# Redesigning an antibody against an IDEAL domain protein

The target was an IDEAL domain-containing protein from Clostridiaceae, possibly one domain of a longer chain.

Target sequence: MARKIIKDTKYCQIFSQGKMLDEEYTYCIERIFVKAKDREEIRFSLYKDTVMTPQRYIPRSLDVTEEELIELIKQAIENSVFSKEFIKNLNELLNQKQSKN

Starting antibody Fv: VH: EVQLQESGPSLVKPSQTLSLTCSVTGDSISGGEWSWIRKFPGNKLEYMGYISYDGETYYHPSLKSRISITRDTSKNQHYLQLSSVTTEDTATYYCANRVLAYWGEGTLVTVSA VL: DIVLTQSPATLSVTPGDSVSLSCRASQSIVIFLHWYQQKSHESPRLLIKYISRLHSGIPSRFSGSGSGTDFTLSINSVETEDFGMYFCQQTQNKPSTFGGGTKLEIK

Predicted starting complex, target first:
Amino acid sequence: MARKIIKDTKYCQIFSQGKMLDEEYTYCIERIFVKAKDREEIRFSLYKDTVMTPQRYIPRSLDVTEEELIELIKQAIENSVFSKEFIKNLNELLNQKQSKN
Amino acid sequence: EVQLQESGPSLVKPSQTLSLTCSVTGDSISGGEWSWIRKFPGNKLEYMGYISYDGETYYHPSLKSRISITRDTSKNQHYLQLSSVTTEDTATYYCANRVLAYWGEGTLVTVSA
Amino acid sequence: DIVLTQSPATLSVTPGDSVSLSCRASQSIVIFLHWYQQKSHESPRLLIKYISRLHSGIPSRFSGSGSGTDFTLSINSVETEDFGMYFCQQTQNKPSTFGGGTKLEIK
């Protein structure tokens, strides 16, 4: 895959976004490079369209490594944070995106 | 509150390029991401593609060699170009936001010799 | 491409009837099924996202259900303004696709 820098801030570079748009809000999961830590992390972030500024970043985000995210998901499953319906839908989504290859 | 309006020629000759403009008015929302959809005779809808806030585009694979979606953020406009049209491109063309919550009024484009 | 098959093609009813419109996907689309209404001489109007999430401003007589490959749009007590075309859309896979539509018409 071609690697493009979507945004470059003093803190991080953003490489890719999964977005969900809902009215003036954009909910994101992003792959970032954290400059001070010299590593990639997954960011859960929110942006808002305002009168003066489209796609304004709404502080604060949660930034974790992929290893930390897998641990969080495991803990959420073990402690019944996710409903059974959510787990079913997530499993189905993951199987579909992996497809037969 | 957000209003979209398509404009452009209603008649295009085969082999020419279909060019449409979508003008957006009202309070800015939806992240500035815009889609084009067309409705063929017989009520078939086709999602043609979108342009993201950062300028990235997605195009329907069957159109990828002929389609271009661009924008001018200073004018609150985005544009559809479809090259090498045939009579099979006759349809009502709609612009919409990316999640299809706001639609333009639609414009019929007829491709005819 | 994921094919969405809507049935019936036409549904003739009397105002006050309750109706169900079917949309079936050629493969699982999880929860990524959305419903639109298009009346004569109007643009499509978003009704429902993610199977059952009613869009803002849409009357509560509209509801959606289903899972995986089989989905239903229900209208409880059809009103005269409800006649028109209804389309389902999937956003699970690109390209996003629409069903062929169901025409709801007065009997």

The site spanned strand residues around K19, L21 and D22, loop residues including K4, E23, D49 and Q55, and a helical face from N89 to K100. Antibody residues are marked VH or VL and numbered sequentially along each chain; unmarked residues belong to the target. All structures and binding effects were computed, not measured, and may be mistaken.

## VH S52F and VL S28K

VH S52 grazed K19, while VL S28 hydrogen-bonded to E92 and lay against E92 and Q96. Predicted binding was impaired, so the starting design remained the current lead. The mutant could not be placed reliably on the target, leaving the cause unknown.

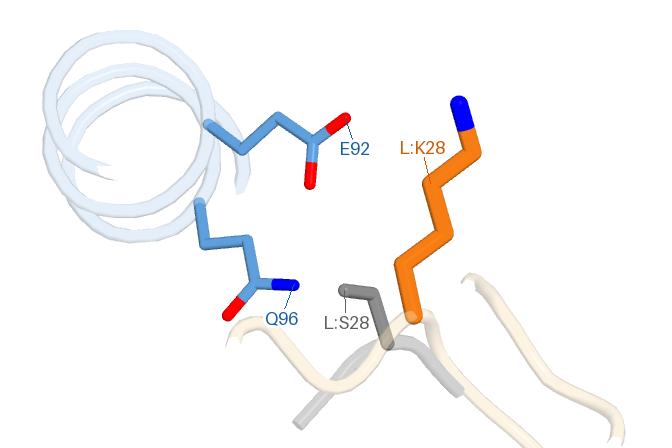
VL S28K is shown with the old side chain gray, the new one orange, and target E92 and Q96 blue. Dashes in these pictures mark polar contacts in a single prediction; the discussion ignores those that don't recur across predictions.

## VH G31A and VL S28T

VH G31 lay at the fringe of D49 and Q55, and VL S28 hydrogen-bonded to E92. Predicted binding was sharply down, and neither change was kept. Each added only a methyl group, but without a trustworthy model of the complex the drop went unexplained.

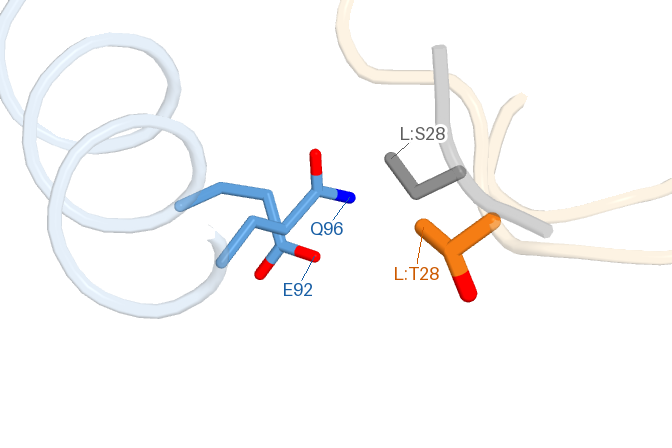
VL S28T is shown beside target E92 and Q96.

## VH I29S and VH Y53R

VH I29 had no consistent target contact, and VH Y53 rested against Q55. Binding was expected to strengthen, and this mutant became the current lead.

VH R53 still rested against Q55 and added a salt bridge to D49. Arginine probably suited this spot because its long stem can pack while its charged tip reaches an acid. VH S29 skimmed E23 and E24, and VH R98 gained contact with L21, so the new bridge may not have acted alone.

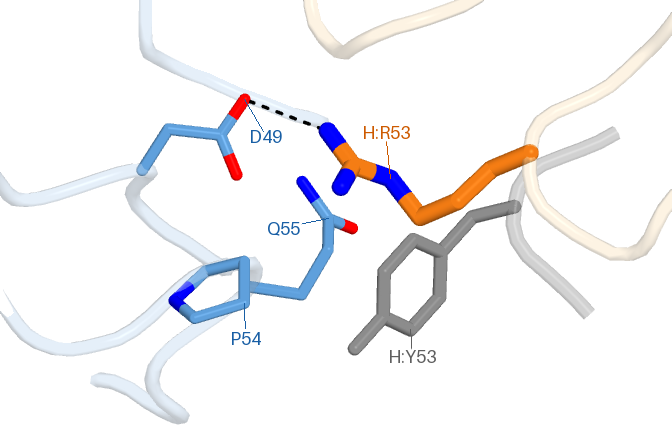
VH Y53R is shown with target D49, P54 and Q55.

## VH S52E and VL V30I

In the current lead, VH S52 made no lasting contact, and VL V30 sat against N89 and E92. The changes were predicted to make a better binder, and both were carried forward.

VH E52 formed a salt bridge with K19, joining VH E33 at that lysine. VL I30 extended its packing to L93, although VL I31 lost its packing against N89. Charge pairing, a fuller hydrophobic fit, or both could explain the gain.

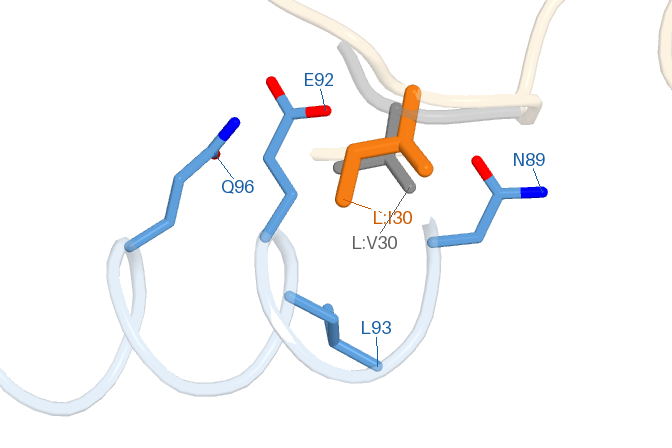
VL V30I is shown with target N89, E92, L93 and Q96.

## VH G31Q and VL Q92S

VH G31 made a backbone hydrogen bond with D49. VL Q92 hydrogen-bonded to Q96 and had a backbone bond with K97. The mutant roughly tied on predicted affinity, and the current lead stood.

VH Q31 only brushed E23 and D49, as VL S92 did Q96 and K97. New packing between VL I30 and Q96 may have offset the lost bonds, or those bonds may have contributed little.

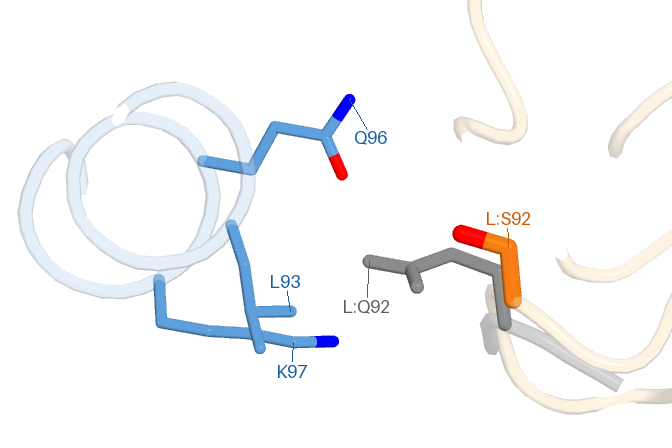
VL Q92S is shown with target L93, Q96 and K97.

## VH G31R and VL Y50L

VH G31 had its backbone bond with D49, and VL Y50 lightly touched M20. The prediction was essentially no change in binding, and the mutant was set aside. Neither new residue held a target contact, and VL N93 lost its hydrogen bond to K97, suggesting that these interactions were dispensable here.

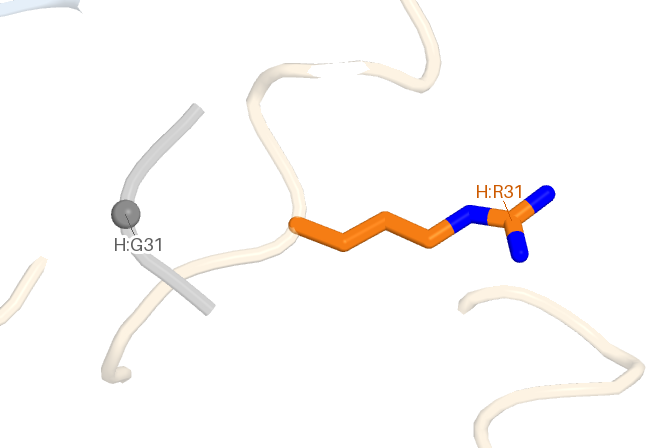
VH G31R is shown with the old binder overlaid on the new pose and no target residue near enough to draw.

## VH G31S and VL S28E

VH G31 bonded to D49, while VL S28 hydrogen-bonded to E92 and made a backbone bond with Q96. Modelled binding was impaired, and the changes were dropped.

VH S31 merely grazed E23 and D49. VL E28 put a negative charge beside E92, and VL Q92 and VL N93 lost their bonds to K97. Repulsion between the acids plausibly loosened the hold on the helix.

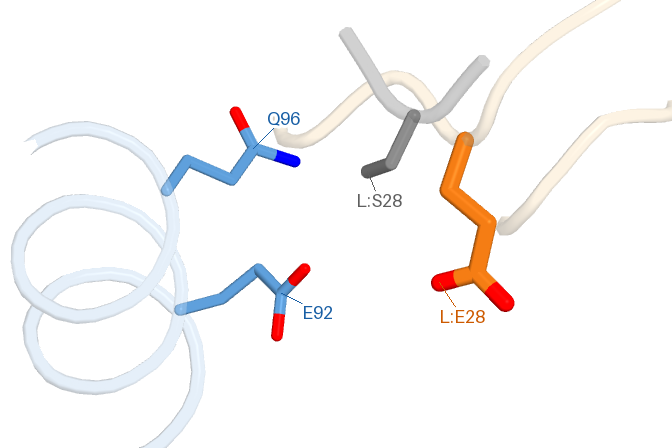
VL S28E is shown with target E92 and Q96.

## VH S30D and VH R98W

VH S30 skimmed D49, and VH R98 lay against L21, close to the like charge of K19. Predicted binding was down, so the current lead stayed.

VH D30 settled against P54, and VH W98 retained contact with L21. Removing an apparent charge conflict was therefore not enough, and the contacts did not explain the loss.

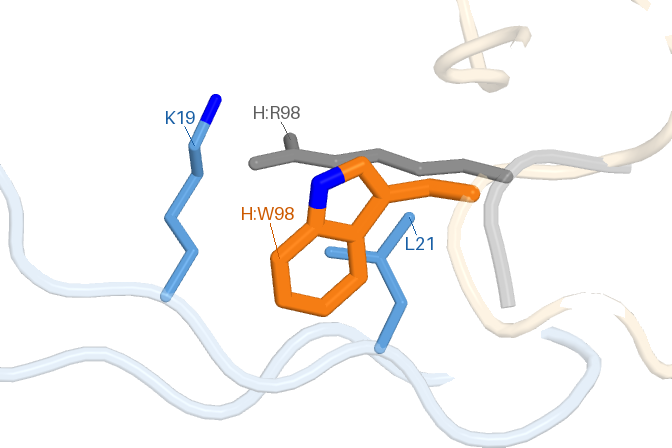
VH R98W is shown with target K19 and L21.

## VH S30D and VL I30V

VH S30 lay at the edge of D49, while VL I30 covered N89, E92 and L93. Binding was expected to weaken, and neither change was adopted.

VH D30 brushed P54, VL V30 fell short of L93, and VL N93 lost its bond to K97. Reduced helix packing was a plausible cause, but VH S30D also appeared in the previous mutant and could have contributed.

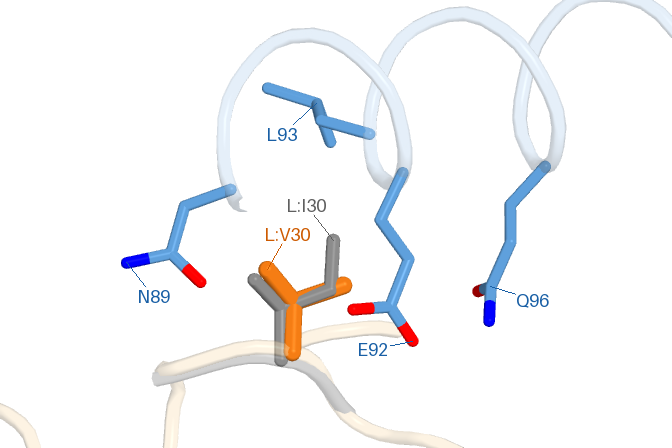
VL I30V is shown with target N89, E92, L93 and Q96.

## VL I31Q and VL Q92R

VL I31 grazed N89, and VL Q92 bonded to Q96 and K97. The pair was predicted to make a poorer binder and was discarded.

VL Q31 still grazed N89. VL R92 formed a salt bridge with E92 and both bonded and packed with Q96. However, VL N93 switched its bond from K97 to Q96, and VL S28 lost its backbone bond with Q96. This rearrangement may have cost more than the salt bridge supplied.

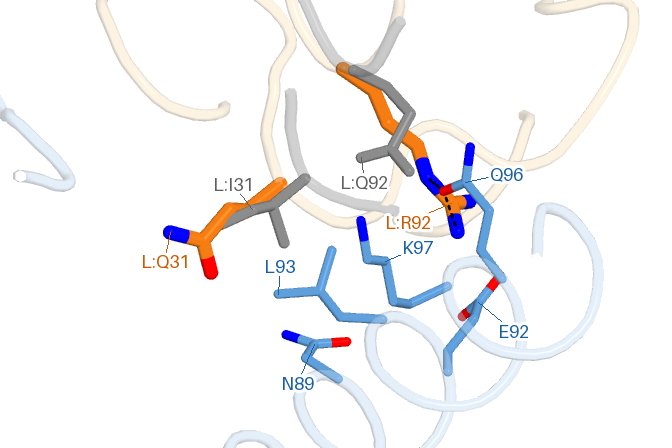
VL Q92R and VL I31Q are shown with target N89, E92, L93, Q96 and K97.

## VH E33Q and VH E56Y

VH E33 formed a salt bridge with K19 and lay against L21, while VH E56 paired with K4. The mutant lost to the current lead on predicted affinity.

VH Q33 kept only the L21 contact, and VH Y56 had no stable partner. The bridge from VH R53 to D49 and the hydrogen bond from VH Y102 to E23 also disappeared. Removing acids that faced target lysines probably drove the loss, even though VH R98 no longer crowded K19.

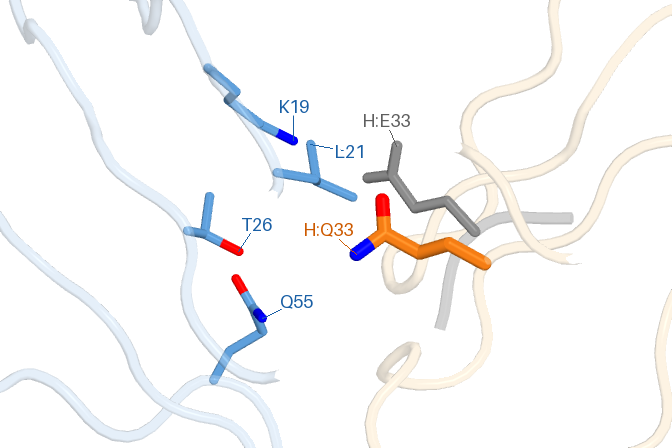
VH E33Q is shown with target K19, L21, T26 and Q55.

## VH S29N and VL I30L

VH S29 lightly touched D49, and VL I30 covered N89, E92 and L93. The computed result was a loss of binding, leaving the current lead in place.

VH N29 rested against D49. VL L30 kept E92 and L93 but traded N89 for Q96, and VL S28 lost its backbone bond with Q96. Leucine is the same size as isoleucine, so the position of the branch may have mattered.

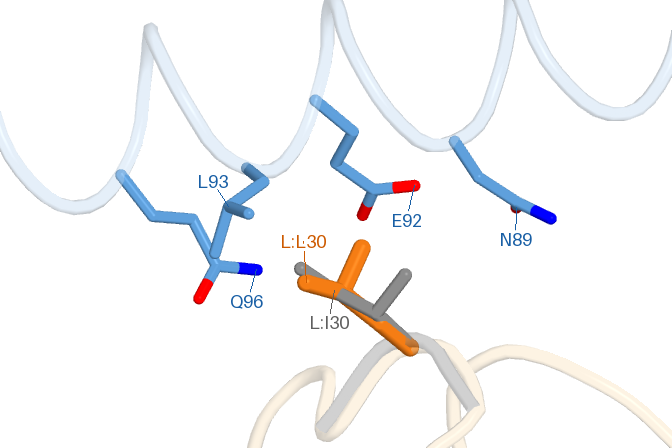
VL I30L is shown with target N89, E92, L93 and Q96.

## VH A101Q and VL Q92L

VH A101 had no regular partner, while VL Q92 hydrogen-bonded to Q96 and made a backbone bond with K97. Predicted binding was improved, and this mutant became the current lead.

VH Q101 hydrogen-bonded to D22 and the backbone of E23, while VH Y102 gave up its bond to E23. VL L92 lost the Q96 bond but kept the backbone bond with K97, and VL F32 gained packing against L93. The gain probably came from glutamine reaching polar groups that alanine could not, from closer helix packing, or from both.

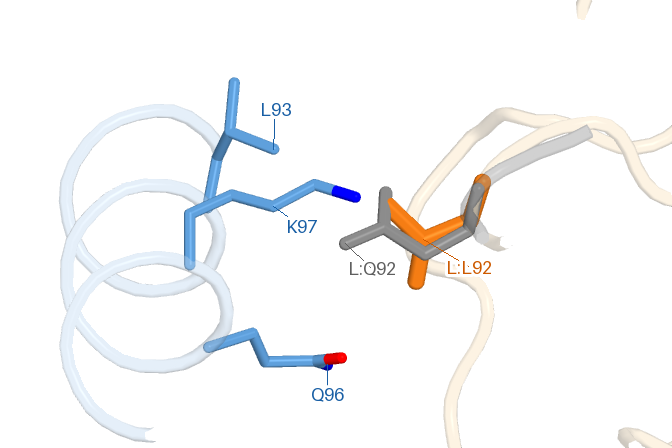
VL Q92L is shown with target L93, Q96 and K97.

## VH S29H and VH E56D

VH S29 skimmed D49, and VH E56 formed a salt bridge with K4. Predicted binding was about flat, and the current lead was retained. VH H29 made no persistent contact, while VH D56 kept the bridge, suggesting that charge mattered more than length there.

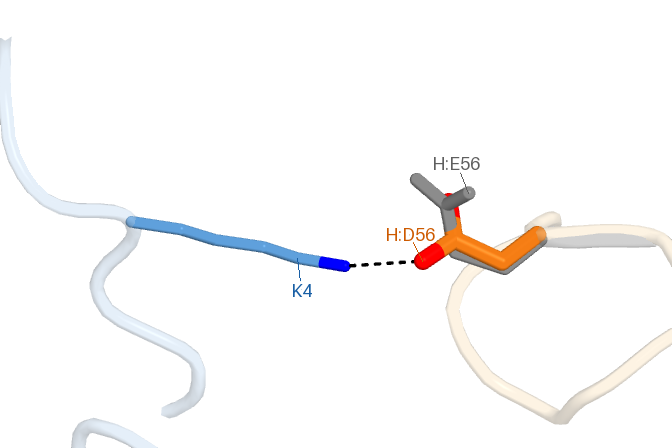
VH E56D is shown with target K4.

## VL S28R and VL I30A

VL S28 bonded to E92 and Q96, and VL I30 lay across N89, E92 and L93. Binding was expected to weaken greatly, and the mutant was rejected.

VL R28 formed a salt bridge with E92 but approached the positive K88. VL A30 reached only E92. Lost bonds, reduced packing and repulsion probably outweighed both the bridge and new packing by VL I31 on N89 and VL L92 on Q96.

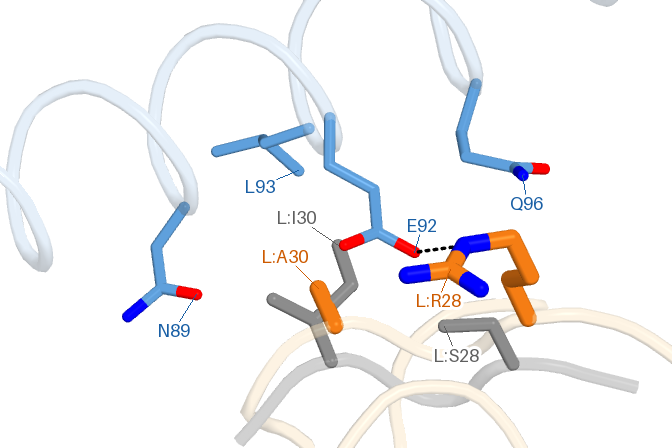
VL I30A and VL S28R are shown with target N89, E92, L93 and Q96.

## VH S29K and VL I30H

VH S29 brushed D49, and VL I30 covered N89, E92 and L93. The prediction was a large loss of binding, so the current lead stood.

VH K29 lay against E23 and E24. VL H30 hydrogen-bonded to E92 and Q96 and packed against them and L93. Meanwhile, VL S28 lost its bond to E92, and VH Y102 lost its packing against E23. The new side chains may have displaced more useful interactions made by their neighbours.

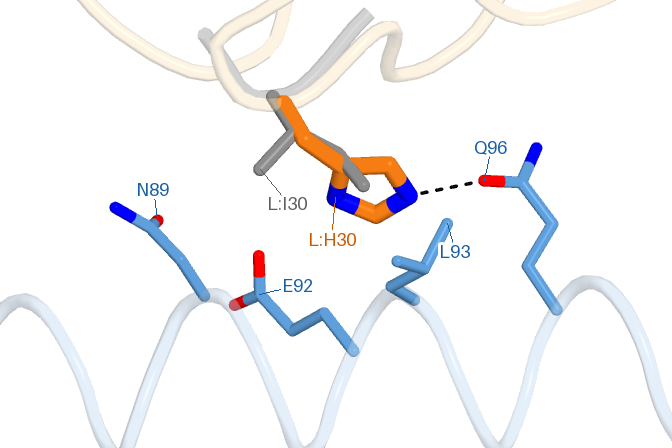
VL I30H is shown with target N89, E92, L93 and Q96.

## The resulting design

The best design carried VH I29S, VH S52E, VH Y53R, VH A101Q, VL V30I and VL Q92L. It was predicted to bind far better than the start, and its interface was modelled with confidence.

Final sequence: VH: EVQLQESGPSLVKPSQTLSLTCSVTGDSSSGGEWSWIRKFPGNKLEYMGYIERDGETYYHPSLKSRISITRDTSKNQHYLQLSSVTTEDTATYYCANRVLQYWGEGTLVTVSA VL: DIVLTQSPATLSVTPGDSVSLSCRASQSIIIFLHWYQQKSHESPRLLIKYISRLHSGIPSRFSGSGSGTDFTLSINSVETEDFGMYFCQQTLNKPSTFGGGTKLEIK

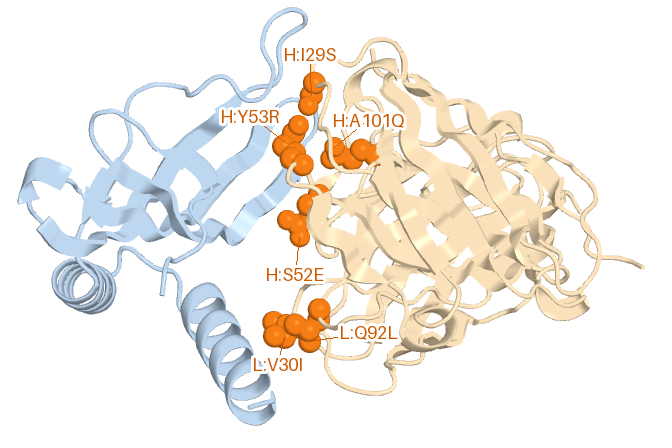
The whole final complex is shown with the target pale blue, the binder pale orange, and side chains that differ from the start as orange spheres.

## What this target wants from a binder

On the strands and loops, the predictions favored complementary charges: acids at VH 33 and VH 52 for K19, acids at VH 54 and VH 56 for K4, and arginines at VH 53 for D49 and VL 53 for D22. Either glutamate or aspartate served at VH 56. Glutamine at VH 101 supplied hydrogen bonds to D22 and E23, while VH V99 gave L21 a hydrophobic partner.

On the helix, they favored a small serine at VL 28 for E92 and Q96, isoleucine at VL 30 across N89, E92 and L93, and phenylalanine at VL 32 against L93. Leucine at VL 92 preserved the backbone bond with K97, and VL N93 bonded to K97 and K100.

The predictions argued against removing the acids facing the lysines, placing an acid beside E92, or adding contacts at the expense of existing hydrogen bonds. Every mutant that replaced VL S28 or VL I30 was predicted to bind more weakly. Because changes always came in pairs, these preferences for individual positions remain inferences.